# Designing a minibinder against an REase AHJR-like protein

The target is an REase AHJR-like domain-containing protein from Actinomycetes.

Target sequence: MADALEVVRDRKNRALETEVAQTLRAAGYVVVERIREQDPQRLGVPSLQTEIDVVAGRGADSAIWLIEVKDPADVHVTPEIRRHLDGFYVDRRKPCYATQLQRKLDDLAPYADKVAATLGLPTSAQPRVVKAIFVTRAPVPAGFVGGPFQFHTLRDLVAALDGANP

Starting binder sequence: MSAAEEEREFLEFFLRAFERAQRRYERAKGRKPSVEAVLRLFRRRFGSPEGFRAEFRRERRAR

Folding the sequences together gives this model.
Amino acid sequence: MADALEVVRDRKNRALETEVAQTLRAAGYVVVERIREQDPQRLGVPSLQTEIDVVAGRGADSAIWLIEVKDPADVHVTPEIRRHLDGFYVDRRKPCYATQLQRKLDDLAPYADKVAATLGLPTSAQPRVVKAIFVTRAPVPAGFVGGPFQFHTLRDLVAALDGANP
Amino acid sequence: MSAAEEEREFLEFFLRAFERAQRRYERAKGRKPSVEAVLRLFRRRFGSPEGFRAEFRRERRAR
Repeated sequence: MADALEVVRDRKNRALETEVAQTLRAAGYVVVERIREQDPQRLGVPSLQTEIDVVAGRGADSAIWLIEVKDPADVHVTPEIRRHLDGFYVDRRKPCYATQLQRKLDDLAPYADKVAATLGLPTSAQPRVVKAIFVTRAPVPAGFVGGPFQFHTLRDLVAALDGANP
Repeated sequence: MSAAEEEREFLEFFLRAFERAQRRYERAKGRKPSVEAVLRLFRRRFGSPEGFRAEFRRERRAR
């Protein structure tokens, strides 16, 4: 059950998620969005630990993209920037966003070819590989600091994905 | 020292550098910079995230 503030934050993330999906579809990607943990069959996997924001693939490209969408509020002072960085990289009672994305990647990675088949993609001569990234609306401090996953902005997204699958 | 401790030290190093860049920008421009403006300064000074992490490691070793 979400409170009013959580509903507002979810609307921002969902709006960016919609724009990501539209942008990728226009570039020829097959895209599925908002795959609930109770619906793992939508990706052809046996189970999901949590909801998946976006999964995308194109043709026989080796990469199957697992995309986590974050539209964080602007940060301006050190305590805000610290909370932002901790949210991405420091586990507490809840896992940080990077740990959460790793868990999602763990659910999909053994099944990359099954995921591709479920999306209706053609058989590929090369084994498919699931690659996980964060997508944000604007550059964020967590993206510069870096960690186990790359960040792309919505503006740079198609170029980044196309460059990874020439 | 553990990998987790090193990563916490790296995050603190970044925060100090970010704050210094914000203060420098405010002194020069009379207003607070956006995150994007500070990250452009980081790109100019350090080249890349990898360059910045290399700077952290160099300073860590010098201690």

All structures and binding outcomes described here are computed predictions, not measurements.

## Design 1: Pro49 to Leu

Pro49, in the binder's third helix, rests against the target's Phe144. With Leu in its place, the design is predicted to bind worse than the starting binder. Leu49 contacts the target's Val145 instead, and a hydrogen bond from binder Glu19 to target Thr78 disappears. Proline's compact, rigid ring may suit this spot better than a longer, flexible side chain.

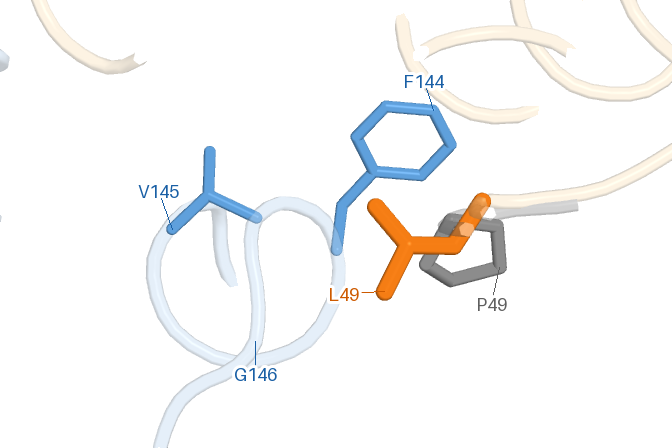
Pro49 to Leu near Phe144, Val145 and Gly146, with the old side chain in gray, the new one in orange and target residues in blue. Throughout, dashed lines are the polar contacts of just the one model drawn; the text follows the consensus of the predictions, so the two can differ.

## Design 2: Leu11 to Arg

Leu11, in the first helix, touches the target's Val145. Substituting Arg brings a large predicted gain, and this design becomes the current lead. Arg11 lies against target Leu85, while binder Leu15 picks up a contact with target Thr78. Arginine's long stem can probably cover a hydrophobic surface while its charged tip stays in water.

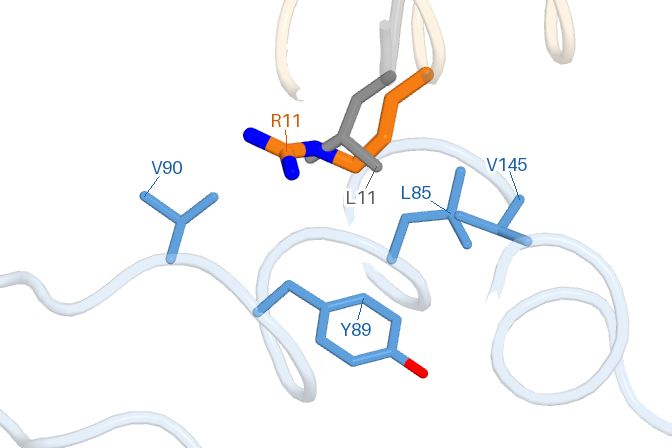
Leu11 to Arg, shown with the target's Leu85, Tyr89, Val90 and Val145.

## Design 3: Ser34 to Lys

Ser34 sits in a binder loop and only grazes the target's Asp74. Changing it to Lys is predicted to be deleterious, so the lead stands. Despite their opposite charges, Lys34 forms no lasting contact with Asp74, or with anything else on the target. Serine just ahead of a helix often caps it, and that role may be lost here.

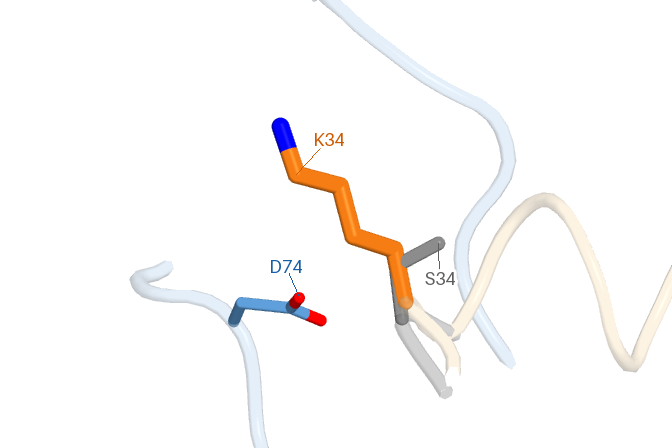
Ser34 to Lys beside the target's Asp74.

## Design 4: Leu39 to Ala and Phe42 to Ile

Both positions are in the second helix. Leu39 nestles against the target's Pro139, Val140 and Phe144, and Phe42 also meets Phe144. The modelled interface deteriorates sharply, and the pair is dropped. Ile42 still reaches Phe144, but Ala39 has no stable partner, and binder Glu36 loses target Pro139. Alanine probably leaves a gap, though either substitution could contribute to the loss.

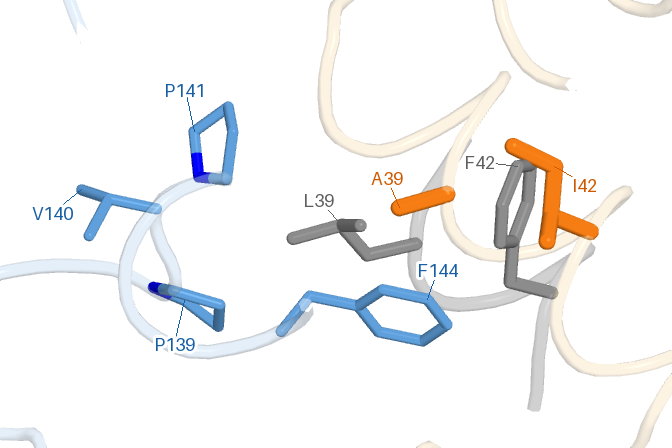
Leu39 to Ala and Phe42 to Ile, with the target's Pro139, Val140, Pro141 and Phe144.

## Design 5: Leu15 to Ile

From the first helix, Leu15 contacts the target's Thr78, Ile81, Arg82 and Leu85. With Ile here, predicted binding is essentially unchanged, and the lead keeps Leu. Ile15 holds on to Arg82 and Leu85 but no longer meets Thr78 or Ile81. A hydrophobic side chain of the same size seems to be enough, even with different branching.

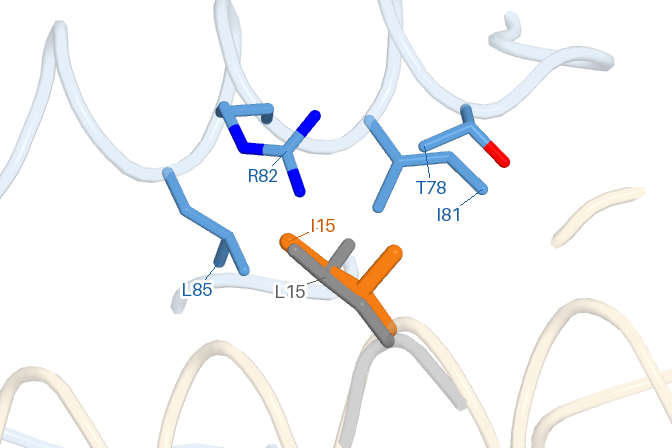
Leu15 to Ile among the target's Thr78, Ile81, Arg82 and Leu85.

## Design 6: Arg43 to Asn and Phe46 to Tyr

In the second helix, Arg43 brushes the target's Phe144, and Phe46 has no consistent contact with the target. The double substitution is predicted to bind better and becomes the current lead. Asn43 touches Phe144 just as lightly, and Tyr46 stays off the interface. The contacts do not explain the gain, and it cannot be assigned to either change.

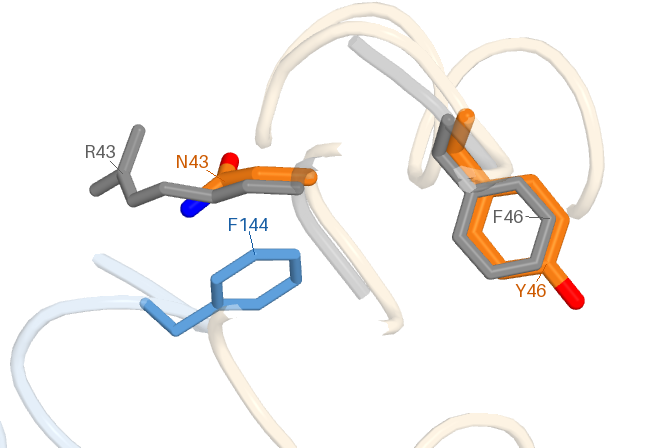
Arg43 to Asn and Phe46 to Tyr, shown with the target's Phe144.

## Design 7: Arg11 to Lys and Leu39 to Asp

In the current lead, Arg11 lies along the target's Leu85, Tyr89 and Val145, while Leu39 covers Pro139, Val140 and Phe144. Predicted binding is greatly reduced, and neither substitution is kept. The binder's placement becomes too uncertain to describe new contacts. Aspartate would bring a charge to a hydrophobic patch, a plausible cause, but lysine may also be a poor stand-in for arginine.

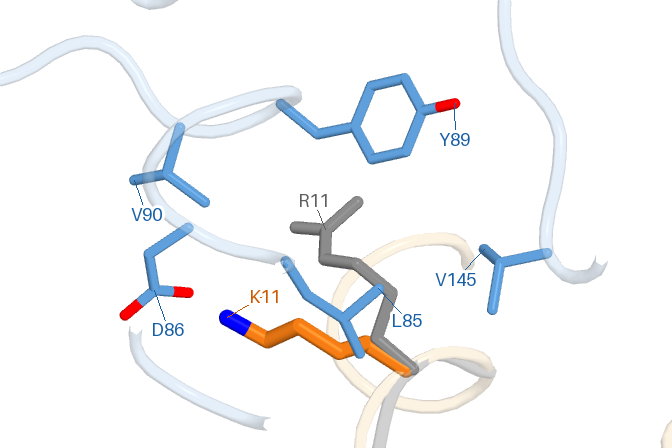
Arg11 to Lys, overlaid on the lead's pose, with the target's Leu85, Asp86, Tyr89, Val90 and Val145.

## Design 8: Phe18 to Leu and Pro49 to Val

Phe18, in the first helix, leans on the target's Ile81, and Pro49 sits against Phe144. The result is a large predicted loss, leaving the lead as it was. Leu18 still touches Ile81, while Val49 shifts to target Val145, as Leu did in design 1. Losing the proline may hurt again, and the smaller side chain at position 18 may add to the cost.

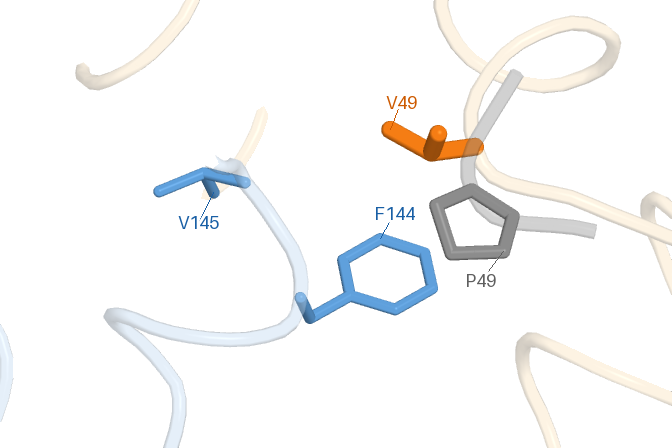
Pro49 to Val next to the target's Phe144 and Val145.

## Design 9: Leu39 to Asn and Asn43 to Asp

Leu39 fills the space by the target's Pro139, Val140 and Phe144, and Asn43, a helical turn away, skims Phe144. This design is predicted to bind much worse and is set aside. Asn39 keeps only a faint contact with Pro139, Asp43 still skims Phe144, and binder Val35 loses target Val140. Asparagine is close to leucine in size, so its polarity is a likely problem, although the new charge at position 43 could matter too.

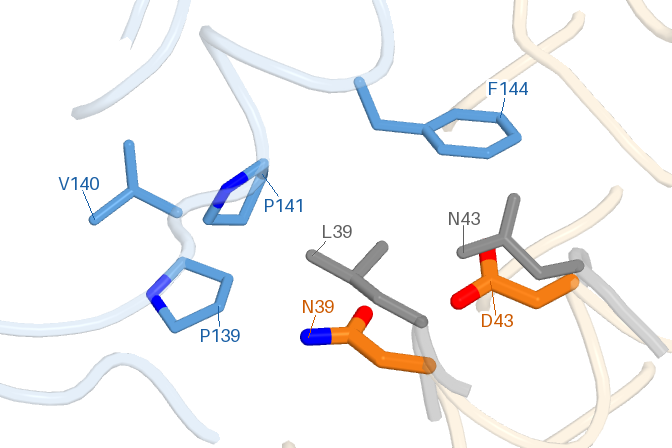
Leu39 to Asn and Asn43 to Asp, with the target's Pro139, Val140, Pro141 and Phe144.

## Design 10: Phe10 to Trp and Phe52 to Arg

Phe10, in the first helix, contacts the target's Val145, and Phe52, in the third, contacts Phe144. Together the substitutions are predicted to be strongly deleterious, and both are discarded. Trp10 stays on Val145 and adds a hydrogen bond to its backbone. Arg52 still meets Phe144, but binder Pro49 no longer does. The extra bulk or the new charge may disturb this hydrophobic cluster by more than a hydrogen bond can repay.

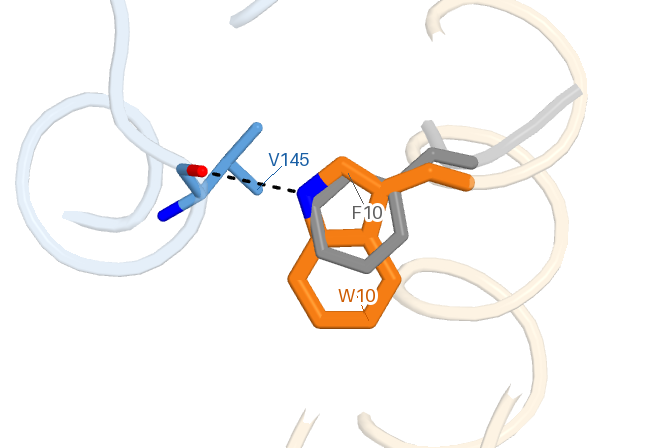
Phe10 to Trp beside the target's Val145.

## Design 11: Pro49 to Arg

Pro49, which lies against the target's Phe144, now becomes Arg. Predicted binding is reduced, so proline stays. Arg49 does maintain the Phe144 contact, which means that losing it cannot account for every result at this position. Proline's constrained backbone may help set up the third helix in a way that Leu, Val and Arg do not.

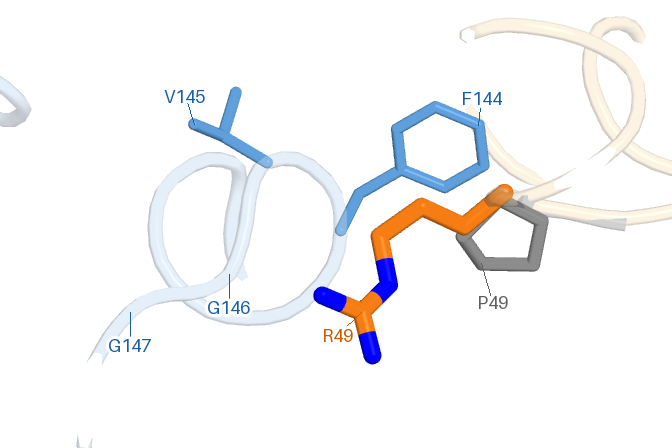
Pro49 to Arg, shown with the target's Phe144, Val145, Gly146 and Gly147.

## Design 12: Glu19 to Arg and Phe52 to Tyr

Glu19, in the first helix, hydrogen bonds to the target's Thr78, and Phe52 rests on Phe144. The modelled interface deteriorates markedly, and the lead is retained. Arg19 finds no lasting partner on the target, while Tyr52 remains on Phe144. The missing hydrogen bond could be responsible, as could a polar hydroxyl in hydrophobic surroundings.

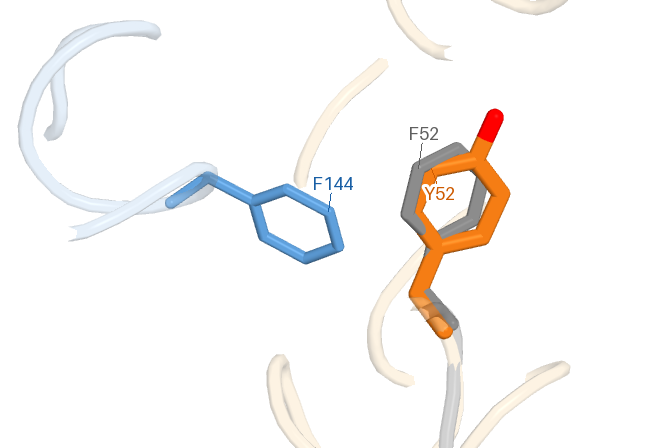
Phe52 to Tyr against the target's Phe144.

## Design 13: Glu36 to Tyr and Arg53 to Trp

Glu36, in the second helix, touches the target's Pro139. Arg53, in the third, donates a hydrogen bond to the backbone of target Val145. A large predicted loss follows, and neither aromatic residue is carried forward. Tyr36 keeps Pro139, but Trp53 only grazes Val145, and binder Val35 loses target Val140. Giving up the hydrogen bond probably contributes, and the bulky rings may also unsettle nearby packing.

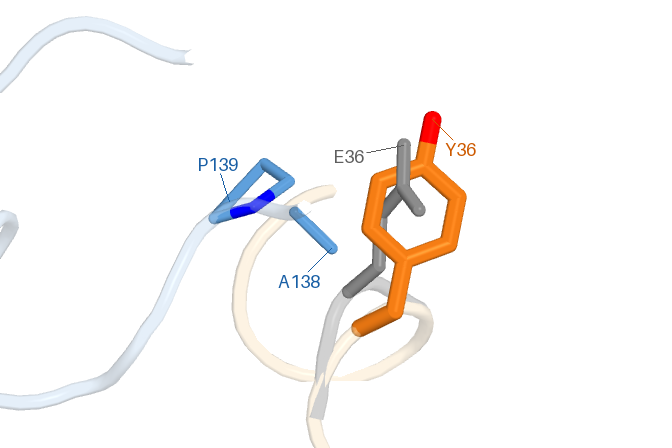
Glu36 to Tyr near the target's Ala138 and Pro139.

## Design 14: Leu39 to Glu

Here Leu39, the partner of the target's Pro139, Val140 and Phe144, is changed on its own. The Glu variant is predicted to bind worse, so Leu remains. Glu39 retains only Phe144, and binder Val35 again parts from target Val140. Together with the Ala, Asp and Asn variants, this suggests that the site needs both bulk and hydrophobicity.

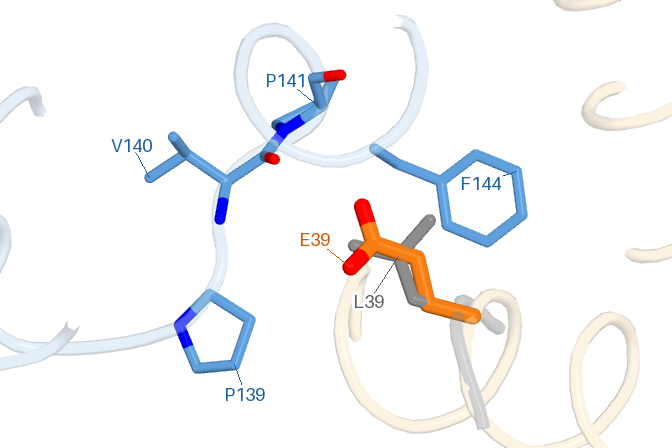
Leu39 to Glu facing the target's Pro139, Val140, Pro141 and Phe144.

## Design 15: Phe18 to Tyr and Phe42 to Leu

Phe18 contacts the target's Ile81, and Phe42 contacts Phe144. With both replaced, the modelled interface improves, making this the current lead. Tyr18 and Leu42 keep the same partners, and binder Leu39 now also reaches target Pro141. The smaller Leu42 may let the second helix settle more snugly, though the gain could also come from Tyr18.

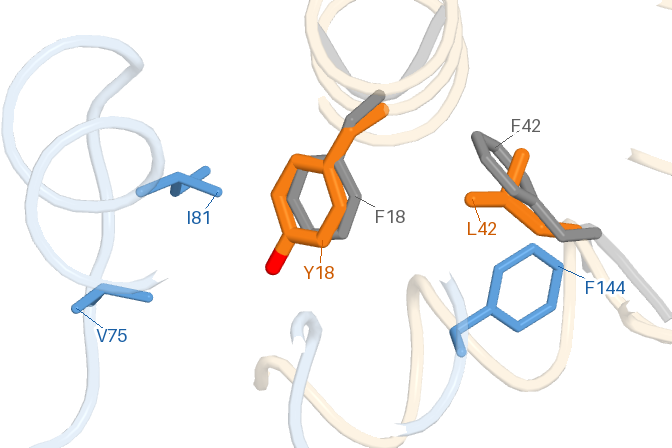
Phe18 to Tyr and Phe42 to Leu, with the target's Val75, Ile81 and Phe144.

## Design 16: Phe10 to Gly and Gln22 to Lys

In the first helix, Phe10 sits against the target's Val145, and Gln22 hydrogen bonds to the backbone of His76. The pair is predicted to be highly deleterious and is not kept. Gly10 scarcely reaches Val145, Lys22 has no stable contact, and the binder shifts on the target.

New contacts appear: binder Arg11 forms a salt bridge with target Asp86, binder Val35 meets His76, and binder Arg40 meets Pro139. However, binder Phe14 loses target Leu85, and binder Leu15 loses Thr78 and Ile81. The old residues probably anchor the helix at separate points, and glycine may also weaken the helix itself.

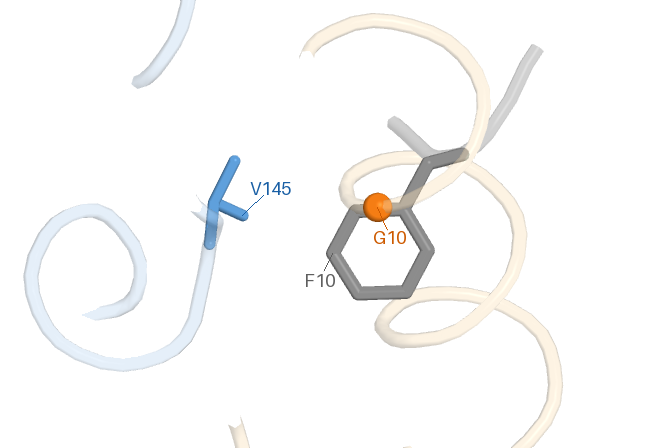
Phe10 to Gly beside the target's Val145.

## Design 17: Arg53 to Phe

Arg53, which hydrogen bonds to the backbone of the target's Val145, is replaced by Phe alone. The outcome is a predicted loss, and Arg is retained. Phe53 makes no consistent contact with the target, and binder Leu15 loses target Thr78. As with Trp earlier, a ring seems unable to replace arginine's long reach to the backbone carbonyl.

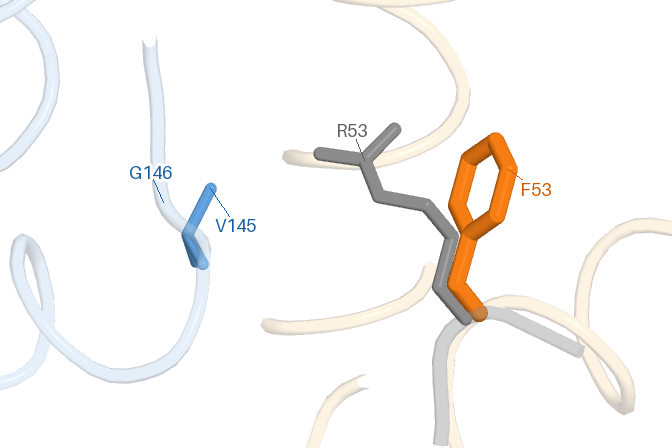
Arg53 to Phe near the target's Val145 and Gly146.

## Design 18: Arg11 to Leu and Leu42 to Phe

Arg11 lies against the target's Leu85 and Leu42 against Phe144, and both revert to their starting identities. This design is predicted to bind far worse, so the lead holds. Phe42 still contacts Phe144, but Leu11 only brushes target Tyr89, Val90 and Val145. Design 2 makes the loss of Arg11 the likelier cause, although Phe42 may share the cost.

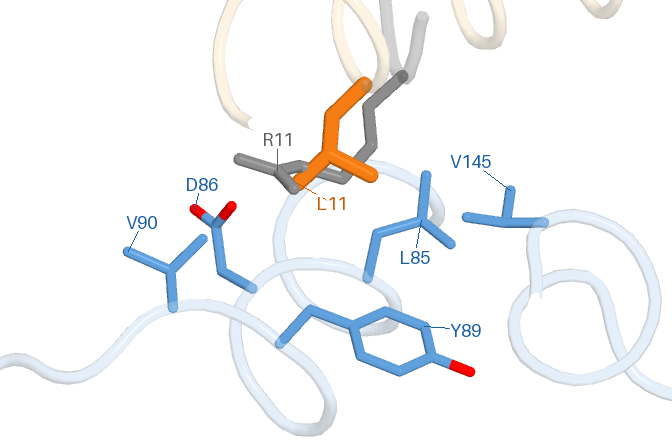
Arg11 to Leu, shown with the target's Leu85, Asp86, Tyr89, Val90 and Val145.

## The best design

Design 15 is the best overall. It carries Leu11 to Arg, Phe18 to Tyr, Phe42 to Leu, Arg43 to Asn and Phe46 to Tyr. It is predicted to bind far better than the starting binder, with a confidently modelled interface.

Final binder sequence: MSAAEEEREFREFFLRAYERAQRRYERAKGRKPSVEAVLRLLNRRYGSPEGFRAEFRRERRAR

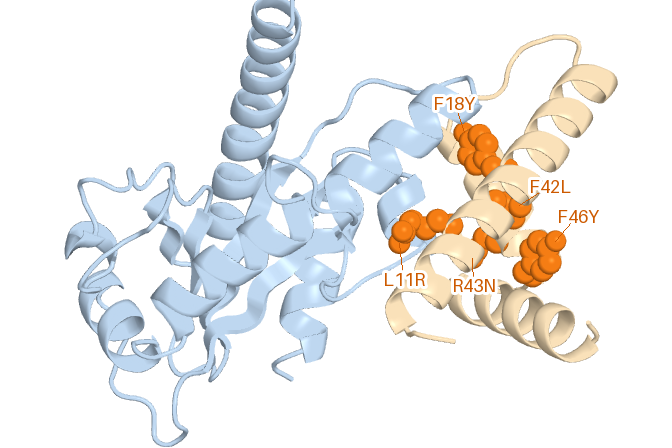
The final complex, with the target in pale blue, the binder in pale orange and the side chains that differ from the start as orange spheres.

## What this target wants from a binder

The predictions favor hydrophobic coverage of two neighboring target surfaces. On the helix bearing Ile81 and Leu85, they favor Leu or Ile at binder position 15, an aromatic ring at 18 and especially Arg at 11, the only single substitution to give a large predicted gain. Binder Phe14, never varied, links this surface to the second one, which runs from target Pro139 to Val145.

There, the predictions favor Leu39 on Pro139, Val140, Pro141 and Phe144, supported by binder Val35. Binder Leu42, Pro49 and Phe52 gather around Phe144, and Phe10 covers Val145. The evidence for Phe10, Tyr18, Leu42 and Phe52 comes from paired substitutions, as does that for Asn43 and Tyr46.

Polar contacts complete the modelled interface: binder Arg53 and Gln22 bond to the target backbone at Val145 and His76, and binder Glu12, also never varied, forms a salt bridge with target Arg82.

The predictions argue against small, polar or acidic residues at binder position 39, replacing Pro49, aromatic rings at 53 and Lys at 34. They also caution against chasing a new hydrogen bond or salt bridge at the expense of the hydrophobic packing already in place.